Student: The target is PTS sugar transporter subunit IIB from Leptotrichiaceae.

Target sequence: MKRIKILFVCGAGLGSSFACQMTTEDVLKKLGISNYELEHSDISSCLSLNPDVIITAENFKNQFEKFNVPDGIKIIYLKNIVSKLEIEEKIKQIKF

Starting nanobody, numbered sequentially along its chain: QVQLQESGGGLVQAGGSLRLSCAASERGFIIKAMGWFRQAPGREREFLAQISWSGGSTYYAESVKDRTTISRDNAKNTVYLEMNNLNADDTGIYFCAARAESPARKGYSRMYWGQGTQVTVSS

Folding the sequences together gives this model.
Amino acid sequence: MKRIKILFVCGAGLGSSFACQMTTEDVLKKLGISNYELEHSDISSCLSLNPDVIITAENFKNQFEKFNVPDGIKIIYLKNIVSKLEIEEKIKQIKF
Amino acid sequence: QVQLQESGGGLVQAGGSLRLSCAASERGFIIKAMGWFRQAPGREREFLAQISWSGGSTYYAESVKDRTTISRDNAKNTVYLEMNNLNADDTGIYFCAARAESPARKGYSRMYWGQGTQVTVSS
């Protein structure tokens, strides 16, 4: 079973990264997903860390569109980074 | 590894205030942010507040923002939580959290948790 590398991308002004991670962990537990690791990075480092999934706020979408993101990396953009419903819906869409 | 020690918990009268502190022993880690959570009996952990370490930007949960203040003392690697107008629903275990970067894994940071401190609000 492959370990899922999940990366929360924090930038200047991303004040609720604790809440986003806690909410994401609660959702993963609810969904029975236990083989993962969670880390944070800034936006400049995130691709070199080779994650499976990037979770970030929607307001960073324009910055990510400027990158040449490899096809194997899934990016979740959240409108509400503390919403269980949004996080659950978007995690369910990920095909690992 | 970052170690976190909460203090300031205990019994508080309804309508009163609490002031918690949490000192971080970072052992060469770079603290990026600190924050507070709580867990009431029979409920899930709840985010309360967070403060960035370099800029001091704060973020509060909507449910408590009108009576809660987070602050920091960078020289002591200590974060504080003040919450006013307490009621019985504020009873629970209050956890300090830190996001910190290891010198061995530049560009990464992880969350570290304290053991928690009990706050009990009586009438």

Tutor: All structures and binding outcomes here are computed, not measured.

Student: Does G107T/Y108D/S109N, in the binder's CDR3, improve binding, or is it a liability?

Tutor: It's a predicted liability. Originally, Y108 rests against target E39 and L49, and S109 hydrogen-bonds to target H40, backbone to backbone. The variant has no reliable pose. Aspartate may be repelled by E39, but no substitution can be singled out.

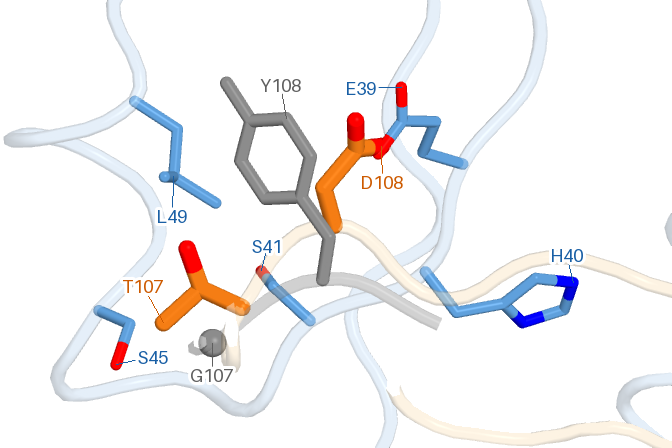
Y108D and G107T overlaid on the earlier pose near target E39, H40 and L49, with old side chains gray, new ones orange and target residues blue. Only one of the repeated predictions is pictured each time, with dashes for its possible hydrogen bonds; the discussion ignores those that don't recur across predictions.

Student: Would G107N/S109D/R110Q strengthen the binder's grip?

Tutor: No, the predicted grip weakens, and the placement is uncertain. This removes R110, which forms salt bridges with target E37 and E39, and adds an acid nearby. Either could hurt, as could enlarging G107.

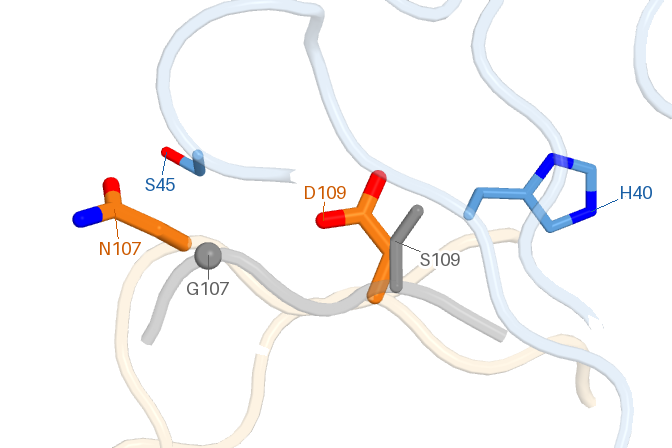
G107N and S109D with target H40 and S45.

Student: Does the R110K variant retain less affinity than the current lead?

Tutor: No, its predicted affinity is about the same. Lysine keeps the salt bridge to target E39 but loses E37, suggesting that the E37 pairing is dispensable. R110 stays.

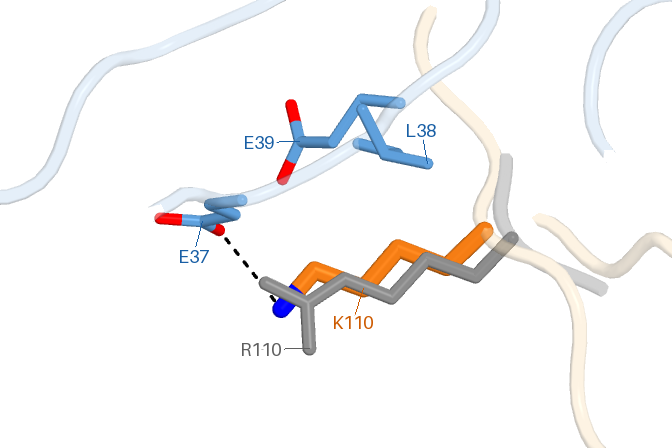
R110K with target E37, L38 and E39.

Student: What does Y59T, in CDR2, do to binding?

Tutor: Nothing notable; predicted binding holds steady. Tyrosine lies against target S16, while threonine meets G15, and binder F47 and Q50 lose some contact with target F18. The ring seems optional, but the lead keeps it.

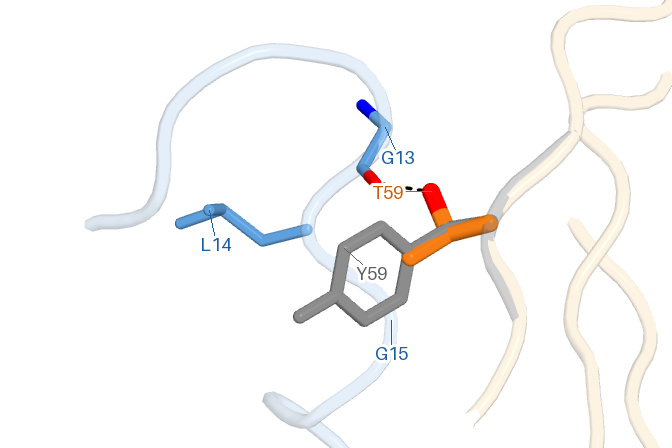
Y59T near target G13, L14 and G15, with the old binder overlaid on the new pose.

Student: Does Q50L, also in CDR2, help or hurt?

Tutor: It's predicted to hurt. Q50 hydrogen-bonds to the target backbone at G15, S17 and F18. Leucine's side chain cannot do that, which may be why no dependable pose emerges.

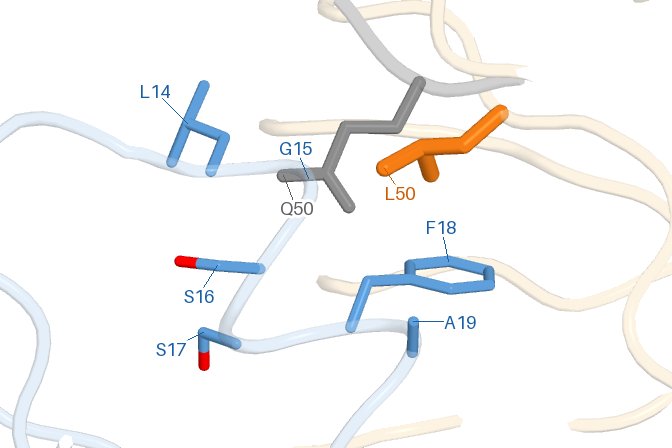
Q50L with target residues L14 through A19.

Student: Would A33L/Y59N/A98P tighten the hold?

Tutor: No, the modelled hold loosens, with no trustworthy pose. Binder A33, in CDR1, sits against target F18, A98 grazes that ring, and Y59 contacts target S16. Leucine might crowd F18, or proline distort CDR3, but their effects are inseparable here.

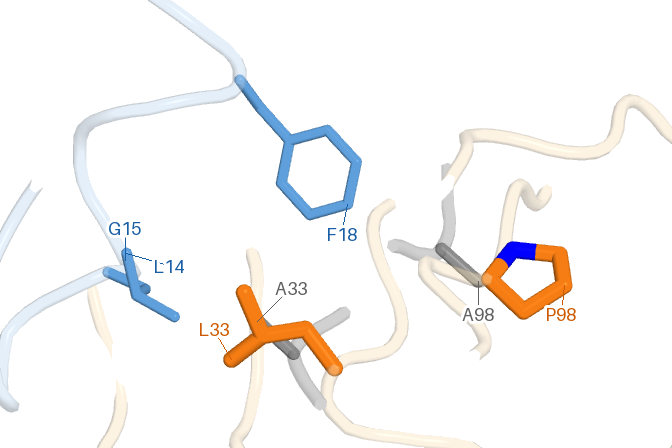
A33L and A98P with target L14, G15 and F18.

Student: Does S109E retain less affinity than the current lead?

Tutor: Yes, it's predicted to retain less, and its placement is unclear. Serine's bond to target H40 uses the backbone, which glutamate also has, so the trouble presumably lies in extra bulk or negative charge near target D42.

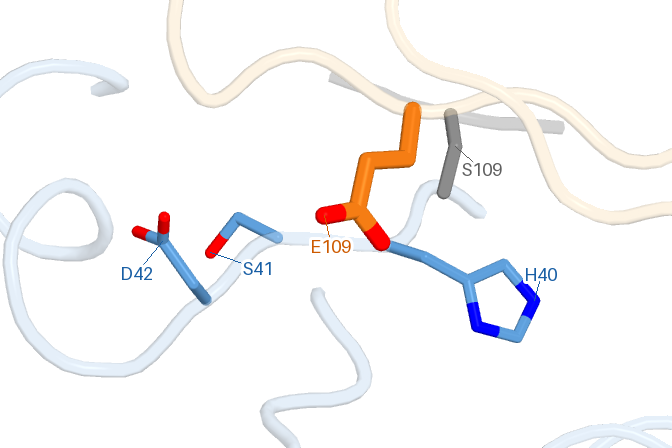
S109E with target H40, S41 and D42.

Student: What does Y108R do to binding?

Tutor: It strengthens predicted binding. Arginine still lies against target E39 and L49, trading tyrosine's hydrogen bond to the L49 backbone for a salt bridge with E39. A long, positive side chain apparently suits this acidic strand. This becomes the current lead.

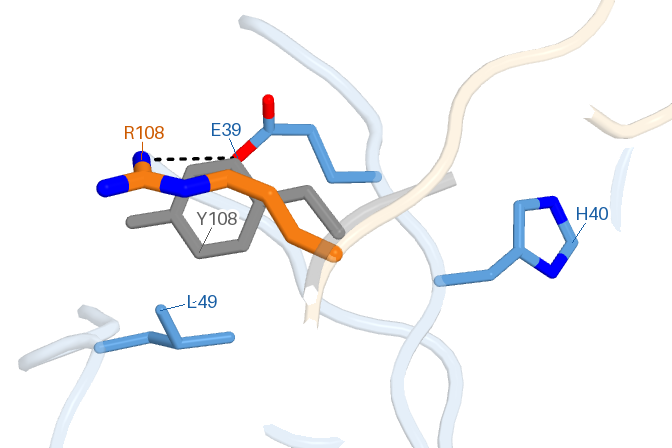
Y108R with target E39, H40 and L49.

Student: Is A33M/Q50S/M111E an improvement or a liability?

Tutor: A liability, by prediction, despite new contacts. M33 reaches target L14 and G15, and E111 hydrogen-bonds to target H40. However, S50 keeps the bond to the G15 backbone while losing those to S17 and F18, and E111 puts charge against F18. Either might outweigh the gains.

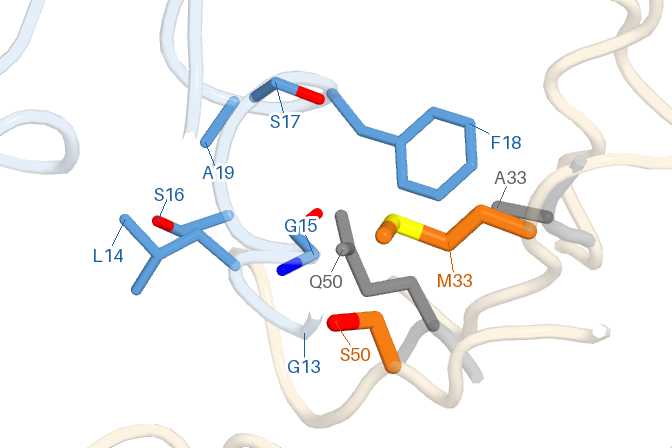
Q50S and A33M with target residues G13 through A19.

Student: Would M111I alone, in CDR3, strengthen the grip?

Tutor: Yes, it strengthens binding in the model. Isoleucine keeps methionine's contacts with target F18 and Q21 and adds H40. Its branched, nonpolar shape probably fits better between them. It joins Y108R in the current lead.

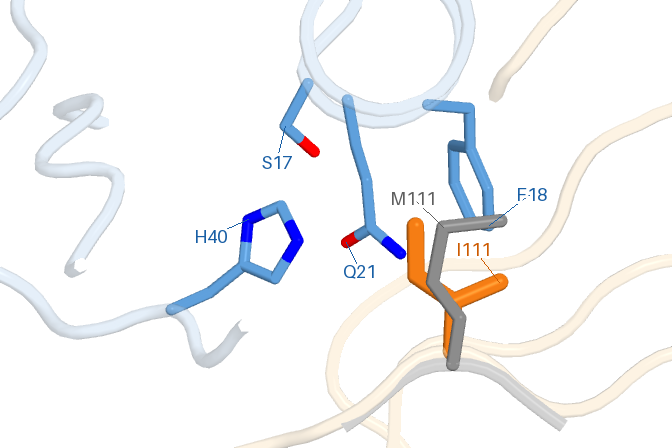
M111I with target S17, F18, Q21 and H40.

Student: Does A104Q retain less affinity than that lead?

Tutor: No, the expected affinity is essentially unchanged. Neither residue at this CDR3 position makes lasting contact with the target, and A104 stays.

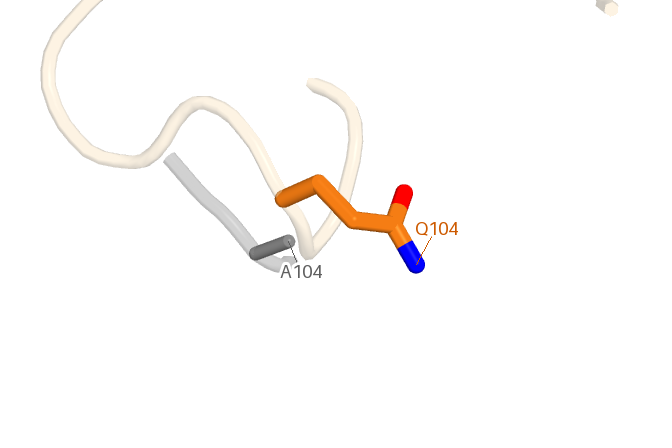
A104Q, with no target residue close enough to draw.

Student: What does R99L do to binding?

Tutor: It weakens predicted binding. Like arginine, leucine touches target F18 and H40 from CDR3, and it adds L14. Yet binder Q50 loses its bond to target S17, Y59 leaves G15, and I111 leaves H40. Arginine may help keep these other contacts aligned.

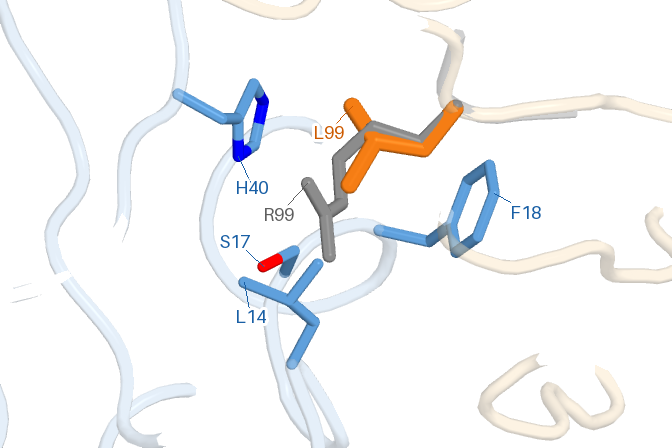
R99L with target L14, S17, F18 and H40.

Student: Does S109R improve binding, or count against it?

Tutor: It's a large predicted liability. Arginine keeps the backbone pairing with target H40 and gains a salt bridge to D42. But serine's additional hydrogen bond to the H40 backbone disappears, binder Q50 loses target S16 and S17, and R110 fits less closely against E39. Since glutamate also does worse, size probably matters more than charge here.

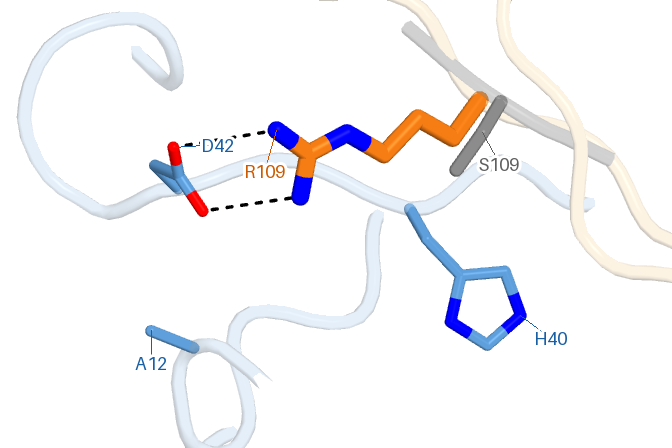
S109R with target A12, H40 and D42.

Student: Would I111D give a firmer grip?

Tutor: No, the computed grip is far weaker. Aspartate still touches target F18 and Q21 but loses H40, while binder Q50 and Y59 lose S16, and Q50 its bond to S17. Burying a charge beside an aromatic ring is likely costly, consistent with the earlier variant containing M111E.

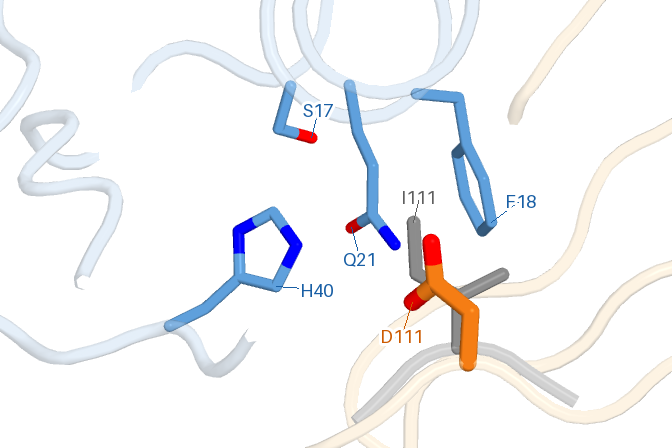
I111D with target S17, F18, Q21 and H40.

Student: Does Q50Y/S57N/A98V retain less affinity than the current lead?

Tutor: Yes, less is predicted. Y50 lies against target L14, G15 and F18 but lacks glutamine's hydrogen bonds to the backbone. N57, in CDR2, makes no stable contact, and V98 only brushes F18. The lost bonds are a plausible cause, echoing Q50L, though this step cannot isolate them.

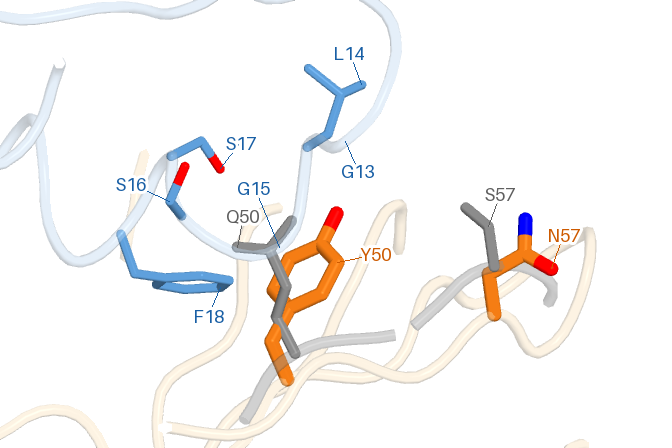
Q50Y and S57N with target residues G13 through F18.

Student: What does G28N/G35S/P103R do to binding?

Tutor: It strengthens predicted binding and becomes the current lead. In CDR1, G35 only skims target F18, whereas serine settles against it, perhaps filling a small gap. N28 in CDR1 and R103 in CDR3 make no persistent target contact, like the residues they replace. They could still act indirectly, so the gain belongs to the set.

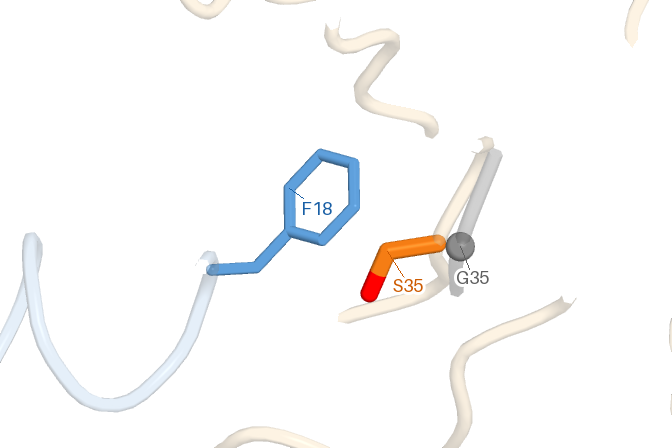
G35S with target F18.

Student: Which design comes out best overall?

Tutor: That one, carrying G28N/G35S/P103R/Y108R/M111I. Its predicted binding is far better than the starting design's, and its interface is modelled with confidence.

Final sequence: QVQLQESGGGLVQAGGSLRLSCAASERNFIIKAMSWFRQAPGREREFLAQISWSGGSTYYAESVKDRTTISRDNAKNTVYLEMNNLNADDTGIYFCAARAESRARKGRSRIYWGQGTQVTVSS

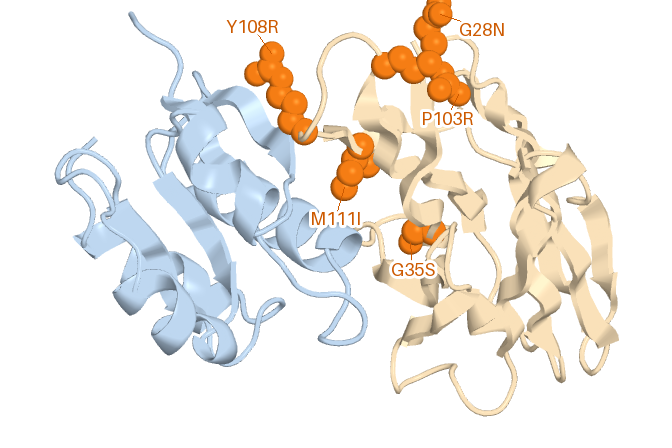
The final complex, with the target pale blue, the binder pale orange and side chains that differ from the start as orange spheres.

Student: So what does this target want from a binder?

Tutor: The predictions favor a close fit around target F18, supplied by small A33, S35 and A97, aromatic F37, long R99 and nonpolar I111. Binder F37 and R45 also cover target M22. At the target's G15 to S17 stretch, they favor the hydrogen bonding of Q50, while position 59 tolerates tyrosine or threonine.

Along the target strand from E37 to H40, they favor positive side chains at binder 108 and 110, with a small serine between them pairing with the H40 backbone.

They disfavor acid at 111, bulky charged residues at 109, leucine at 99, and giving up glutamine at 50. A new contact, even a salt bridge, can come with weaker predicted binding when established contacts are lost elsewhere.